Engineer: How does a nanobody grip a surface where oily side chains lie among charged ones, when covering a charge costs it its water? The target is the probable transcription termination protein NusA from a Micrarchaeota archaeon, possibly just one domain.

Target sequence: MTSVISNEELQLINLLEDSTGAKALDVVNNDDGVIFVVTQGELGKAIGKQGVNIQKLKKQFGKPVEMIEFSPELEVFLKNLFKPVAVEEIDSKEENKIVHIKVDAENKGLAIGRNGSKIKKARLLLKRLFNVDDFKIL

Starting nanobody: QVQLVESGGGLVQPGGSLRLSCAASRSISNALVVGWYRQAPGKERESVASHYSGGIITYADSVKGRFTISRDNAKNTVYLQMNSLKPEDTAVYYCTTFKLGSPRPSWGQGTQVTVSS

Co-folded model of the target and the binder:
Amino acid sequence: MTSVISNEELQLINLLEDSTGAKALDVVNNDDGVIFVVTQGELGKAIGKQGVNIQKLKKQFGKPVEMIEFSPELEVFLKNLFKPVAVEEIDSKEENKIVHIKVDAENKGLAIGRNGSKIKKARLLLKRLFNVDDFKIL
Amino acid sequence: QVQLVESGGGLVQPGGSLRLSCAASRSISNALVVGWYRQAPGKERESVASHYSGGIITYADSVKGRFTISRDNAKNTVYLQMNSLKPEDTAVYYCTTFKLGSPRPSWGQGTQVTVSS
Repeated sequence: MTSVISNEELQLINLLEDSTGAKALDVVNNDDGVIFVVTQGELGKAIGKQGVNIQKLKKQFGKPVEMIEFSPELEVFLKNLFKPVAVEEIDSKEENKIVHIKVDAENKGLAIGRNGSKIKKARLLLKRLFNVDDFKIL
Repeated sequence: QVQLVESGGGLVQPGGSLRLSCAASRSISNALVVGWYRQAPGKERESVASHYSGGIITYADSVKGRFTISRDNAKNTVYLQMNSLKPEDTAVYYCTTFKLGSPRPSWGQGTQVTVSS
């Protein structure tokens, strides 16, 4: 369980499980969309055959929905988080409290998201799961 | 933070069994996940089995049905029962734990498993 989880977040995690059978460890929900962090090995269930499950959730929420697979290894989690954008370099300092990544320049906008929507959610997840204080895409 | 020591590796014939143990220096009861990874020479390290808080257990497809992860919180020990071993299971096996809000998992130094006739 995350260090801070609201009743709304718990309800969303339960909704994912009820709808897909997939277990989630965390979720970030805001006006710009929802990211579910699913347990390792559960991503296929969360998305569903030919995307049927994720498409139903997108319609139900009326906003973007992403599923990302958890890994306790920060480097692997960062790569999962930003798919399909490739993470080219990871520079971490102060026991990963400061994490800067480099992505392909042509895809930097996708990694940041419209109005910073993706990077804002990424920062919340990285803080809660890995205690990252300062995250930047260079 | 937590020290992890693996044991139980060795040389075994194809079809054989081994039980790996991982002793933790501190309680593992509040870890988000405890698990086993392996790394064969020249390969990337891969997840083998994970035991999440709340009872969720996951396995790599290559070991499903043959390997069983378990843990004994009273003894601060994680186990991997490895049955029907194949040469492709040859690797160094590492125990891990991860607590929420940690910058990285804790890793053991590994135990060698060699499956050869």

Analyst: Every structure and binding effect here comes from computation, with no experiment behind it. Numbering runs sequentially along each chain, not by an antibody scheme. Mutations are always in the binder, and each variant is compared with the parent sequence, the best design so far.

Engineer: Ser102 in CDR3 grazes the target's Leu129 and Phe130. Does glutamate in its place improve or worsen binding?

Analyst: It worsens predicted binding greatly, leaving no reliable docked structure. A charge may be costly beside those hydrophobic residues.

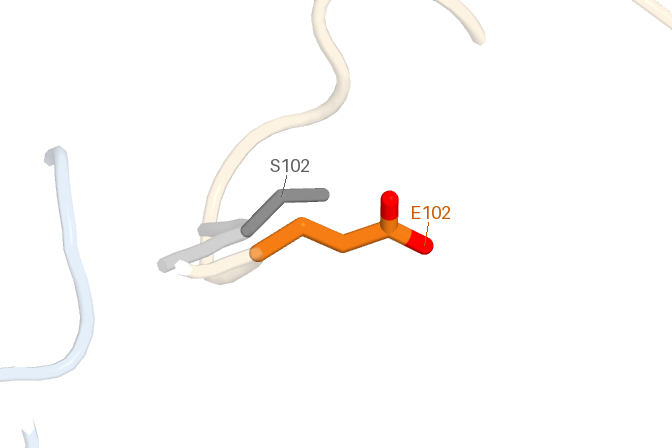
Glutamate in place of Ser102, with no target residue near enough to draw; close-ups show old side chains gray, new ones orange and target residues blue. Only one of the repeated predictions is pictured each time, with dashes for its possible hydrogen bonds; the text follows the consensus of the predictions, so the two can differ.

Engineer: Gly101 in CDR3 hydrogen-bonds backbone to backbone with the target's Leu129. With isoleucine there, does the variant bind more tightly?

Analyst: No, far less tightly in the prediction, and its placement is uncertain. That close backbone approach may leave no room for a branched side chain.

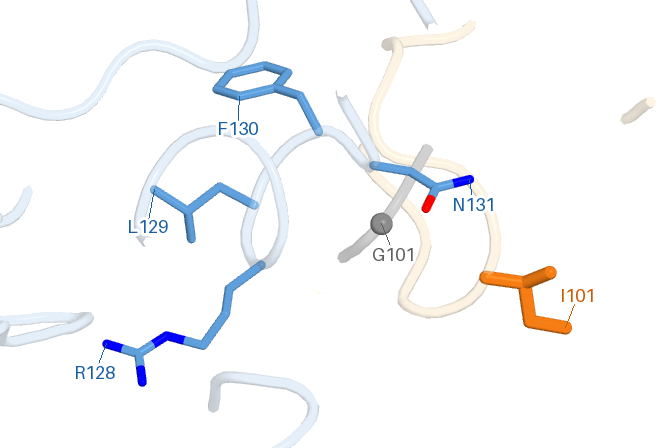
Isoleucine in place of Gly101, laid onto the parent's pose, with target residues Arg128 to Asn131.

Engineer: Leu100 in CDR3 rests against the target's Thr2 and Leu129. Should tyrosine in its place bind worse?

Analyst: Yes, worse as modelled, with no trustworthy pose. Perhaps a rigid ring fits less readily than an aliphatic chain.

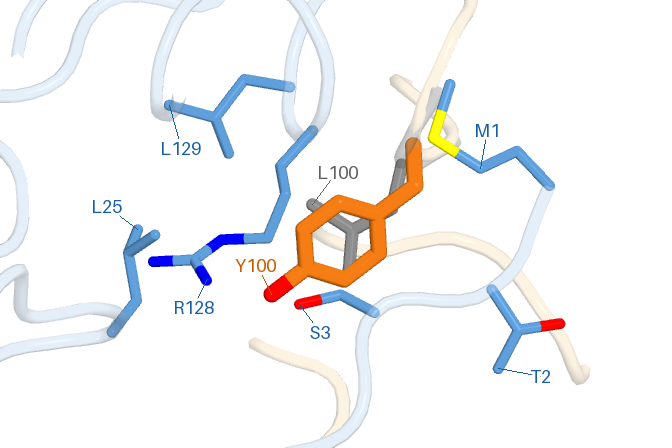
Tyrosine in place of Leu100, near the target's Thr2, Leu25 and Leu129.

Engineer: Thr58 in CDR2 just brushes the target's Gln40. Is aspartate there a gain-of-binding mutation?

Analyst: No, it is predicted to lose heavily, and the complex is poorly defined. So light an original contact doesn't explain the loss.

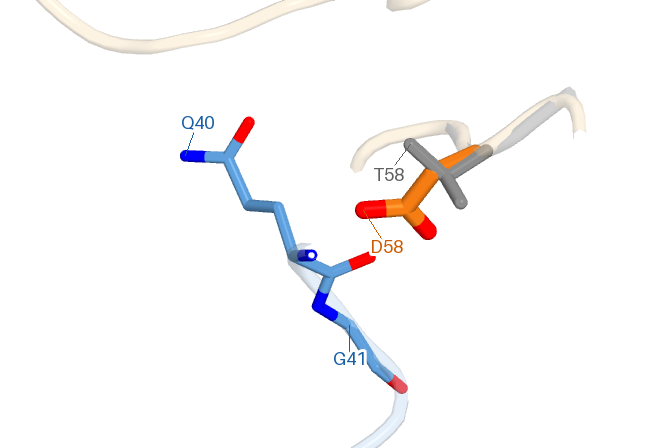
Aspartate in place of Thr58, laid onto the parent's pose, beside the target's Gln40 and Gly41.

Engineer: Val33 in CDR1 hardly reaches the target's Phe70. What happens with leucine in its place?

Analyst: Predicted binding goes up, and this becomes the parent sequence. Leu33 meets the target's Pro72, while the binder's Tyr52 gains a hydrogen bond to Gln40. The longer side chain probably fills space that valine leaves open.

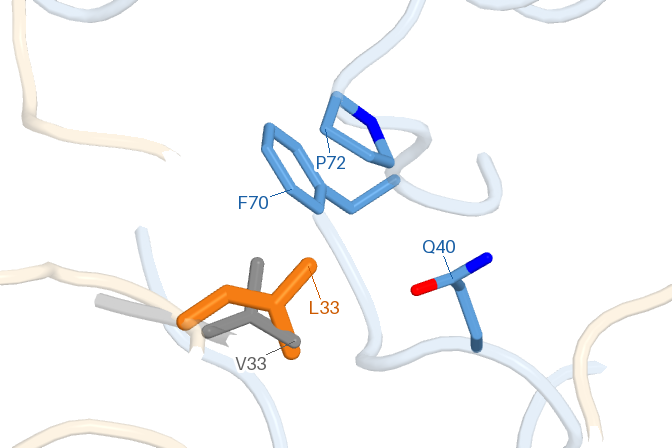
Leucine in place of Val33, with the target's Gln40, Phe70 and Pro72.

Engineer: Is proline in place of Leu33, which lies against the target's Pro72, a favorable change?

Analyst: No, it is computed to be very unfavorable, with no dependable binding mode. Proline has less reach and lacks a backbone NH, so it may disturb both packing and local structure.

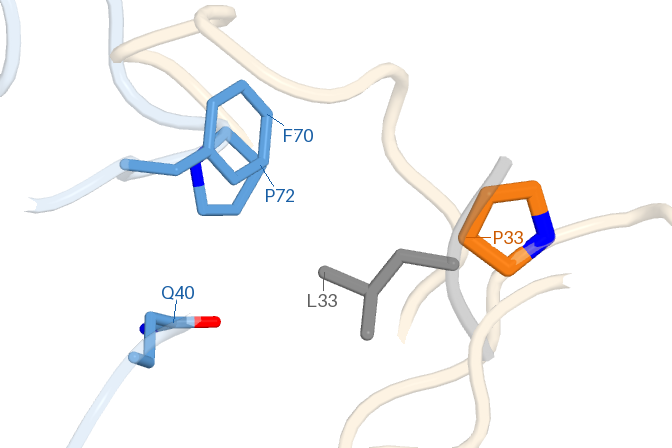
Proline in place of Leu33, laid onto the parent's pose, with the target's Gln40, Phe70 and Pro72.

Engineer: Does tyrosine in place of Leu33, at that same Pro72 contact, improve or worsen things?

Analyst: It worsens predicted binding sharply, and the docking is unsettled. The ring may be too large for the space leucine occupies.

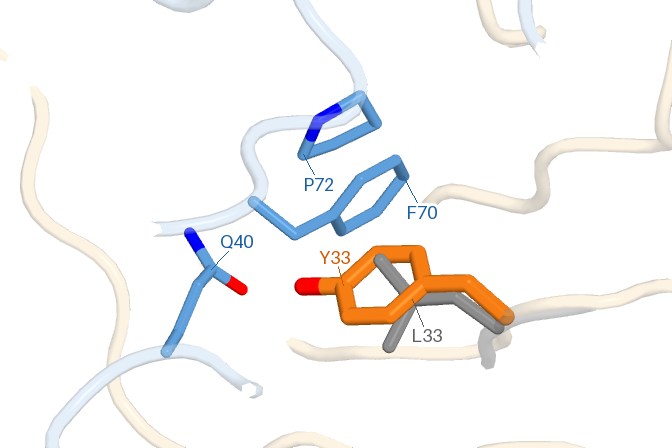
Tyrosine in place of Leu33, with the target's Gln40, Phe70 and Pro72.

Engineer: Leu100 now touches the target's Ser3 and Leu129. Does arginine in its place bind more tightly?

Analyst: Yes, more tightly as modelled, so it is carried forward. Arg100 keeps the contact with the target's Leu129, hydrogen-bonds to the Leu25 backbone and forms a salt bridge with Asp26, though it comes near the like-charged Arg128. Its flexible chain seems to preserve packing, but how much the polar contacts add is unclear.

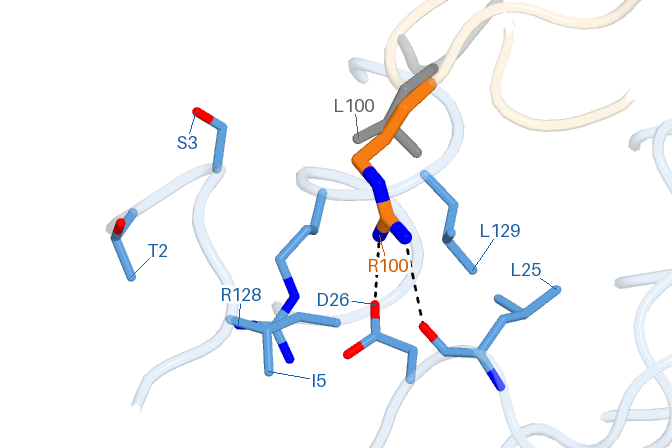
Arginine in place of Leu100, with the target's Leu25, Asp26, Arg128 and Leu129.

Engineer: Should aspartate in place of Gly101, the backbone partner of the target's Leu129, bind worse than this parent?

Analyst: Yes, it is expected to. Asp101 loses that hydrogen bond and only skims the target's Glu95. The binder's Arg100 gives up its Asp26 salt bridge, although it gains a bond to the target's Arg128 backbone. As with isoleucine, a side chain here probably displaces the loop.

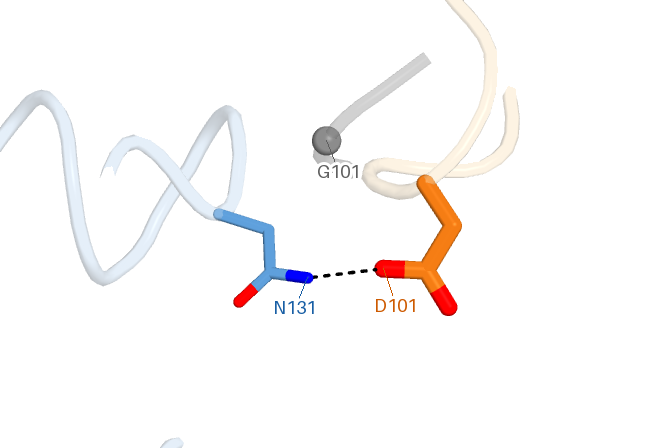
Aspartate in place of Gly101, with the old binder laid onto the new pose, near the target's Asn131.

Engineer: Does glutamate in place of Leu33, against the target's Pro72, count as a gain?

Analyst: No, a large predicted loss. Glu33 still reaches Pro72, while the binder's Ile56 gains contact with Thr39 and its Pro103 loses Asn96. Touching is apparently not enough: a carboxylate likely sheds water here without compensation.

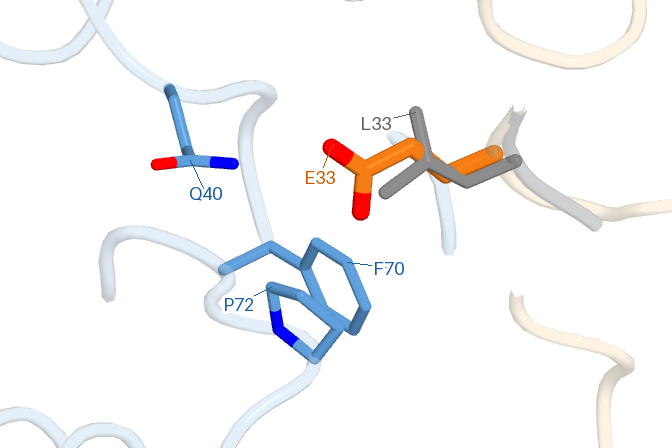
Glutamate in place of Leu33, with the target's Gln40, Phe70 and Pro72.

Engineer: Pro103 in CDR3 contacts the target's Glu95 and Asn96, with a backbone hydrogen bond to the latter. What happens with phenylalanine there?

Analyst: Binding likely goes up in the model, making this the parent sequence. Phe103 nestles among the target's Leu74, Val99 and Val132, and against Ser92, Lys93, Glu94 and Lys97. The binder's Arg104 switches its salt bridge from Glu95 to Glu94. The ring seems to fill a partly hydrophobic pocket that proline leaves unused.

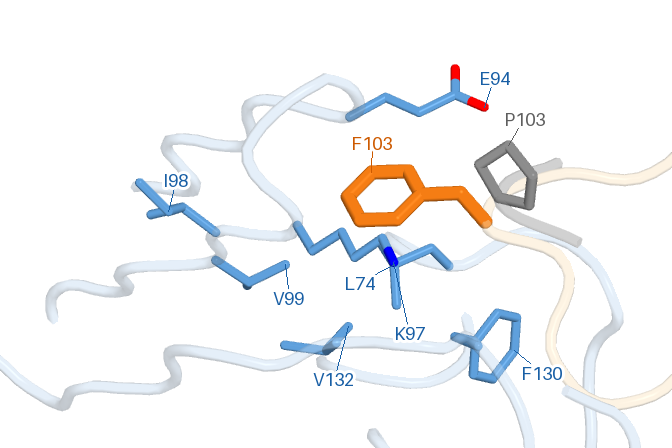
Phenylalanine in place of Pro103, with the target's Leu74, Glu94, Lys97, Val99 and Val132.

Engineer: Arg100 engages the target's Leu25 backbone, Asp26 and Leu129. Is isoleucine in its place favorable?

Analyst: It is predicted to be neutral, so arginine stays. Ile100 keeps only the Leu129 contact, and the binder's Gly101 loses a backbone bond to Arg128. The salt bridge therefore looks dispensable in this parent, perhaps because nonpolar packing does as well.

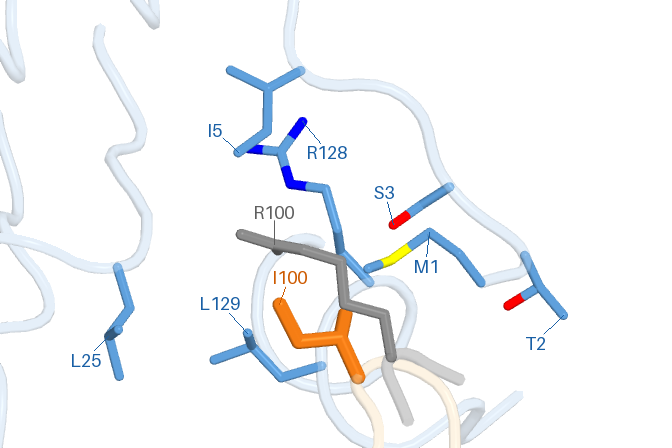
Isoleucine in place of Arg100, with the target's Ile5, Leu25, Arg128 and Leu129.

Engineer: Pro105 in CDR3 sits against the target's Pro72. Does phenylalanine in its place improve or worsen binding?

Analyst: It worsens it, by the prediction. Phe105 touches the target's Pro72 and Glu73, and the binder's Tyr52 and Ile56 gain contacts with Gln40 and Thr39, respectively. These additions don't explain a loss; proline may be helping to hold the loop's shape.

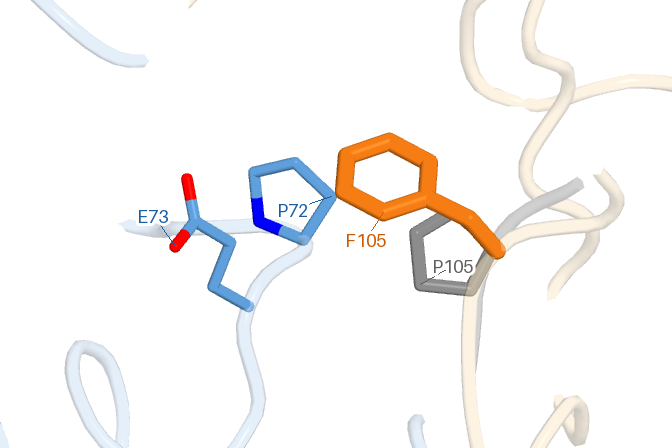
Phenylalanine in place of Pro105, beside the target's Pro72 and Glu73.

Engineer: Phe103 occupies the pocket by the target's Leu74, Val99 and Val132. Does tyrosine in its place bind more tightly?

Analyst: No, about as tightly in the model, so phenylalanine remains. Tyr103 keeps most of the packing and hydrogen-bonds to the backbone of the target's Lys93 and Ile98. The binder's Tyr52 gains a bond to Gln40, while its Leu32 loses Phe70. The hydroxyl's bonds may merely repay the cost of leaving water.

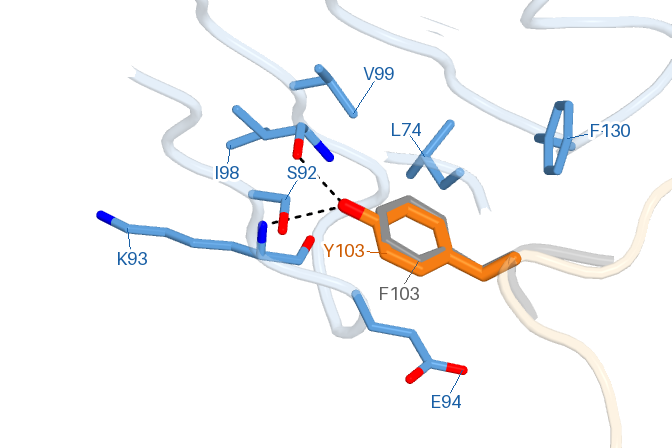
Tyrosine in place of Phe103, with the target's Leu74, Lys93, Ile98 and Val99.

Engineer: Tyr52 in CDR2 covers the target's Leu25, Thr39 and Phe70. Should aspartate in its place bind worse?

Analyst: Yes, predicted binding is weaker. Asp52 still touches Leu25 and Thr39, hydrogen-bonding to the latter, but loses Phe70. The binder's Leu33 picks up Phe70 and its Thr58 bonds to the Gln40 backbone, yet these apparently cannot replace a broad ring on a largely nonpolar patch.

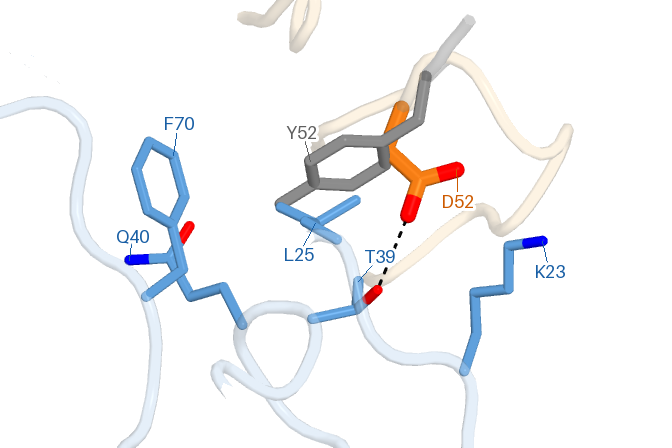
Aspartate in place of Tyr52, with the target's Leu25, Thr39, Gln40 and Phe70.

Engineer: Which design comes out best overall?

Analyst: The one with leucine in place of Val33, arginine in place of Leu100 and phenylalanine in place of Pro103. It is predicted to bind far better than the start, with a confidently modelled interface.

Final nanobody: QVQLVESGGGLVQPGGSLRLSCAASRSISNALLVGWYRQAPGKERESVASHYSGGIITYADSVKGRFTISRDNAKNTVYLQMNSLKPEDTAVYYCTTFKRGSFRPSWGQGTQVTVSS

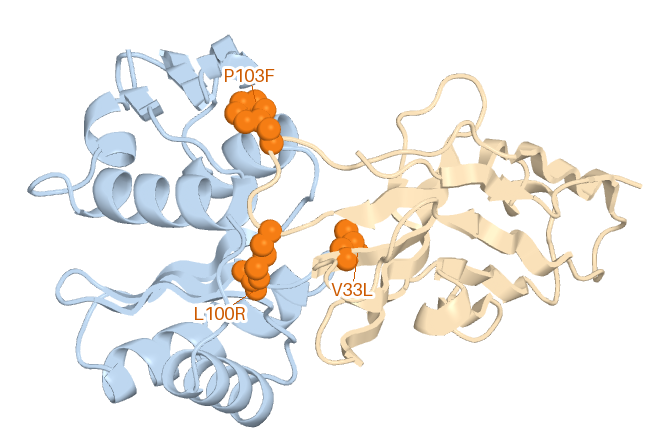
The whole final complex, with the target pale blue, the binder pale orange and the side chains that differ from the start as orange spheres.

Engineer: What does this target want from a binder?

Analyst: The predictions favor nonpolar cover over the target's Leu25, Phe70, Pro72 and Phe130, supplied by the binder's Leu32, Leu33, Tyr52 and Phe98. Position 33 does best with a medium aliphatic side chain. Position 103 suits an aromatic ring, phenylalanine or tyrosine, in the pocket by the target's Leu74, Val99 and Val132. Position 100 takes arginine or isoleucine against the target's Leu129, while Gly101 allows backbone pairing and Pro105 is worth keeping.

The model also has the binder's Arg45 and Arg104 forming salt bridges with Glu73 and Glu94, and its Tyr37 and Ser47 bonding to Gln40, though no mutation tests these directly.

The predictions disfavor the acidic residues tried at binder positions 33, 52, 58, 101 and 102, along with proline or tyrosine at 33, tyrosine at 100, isoleucine at 101 and phenylalanine at 105. They favor side chains that fit the space and match its polarity over ones that simply add contacts.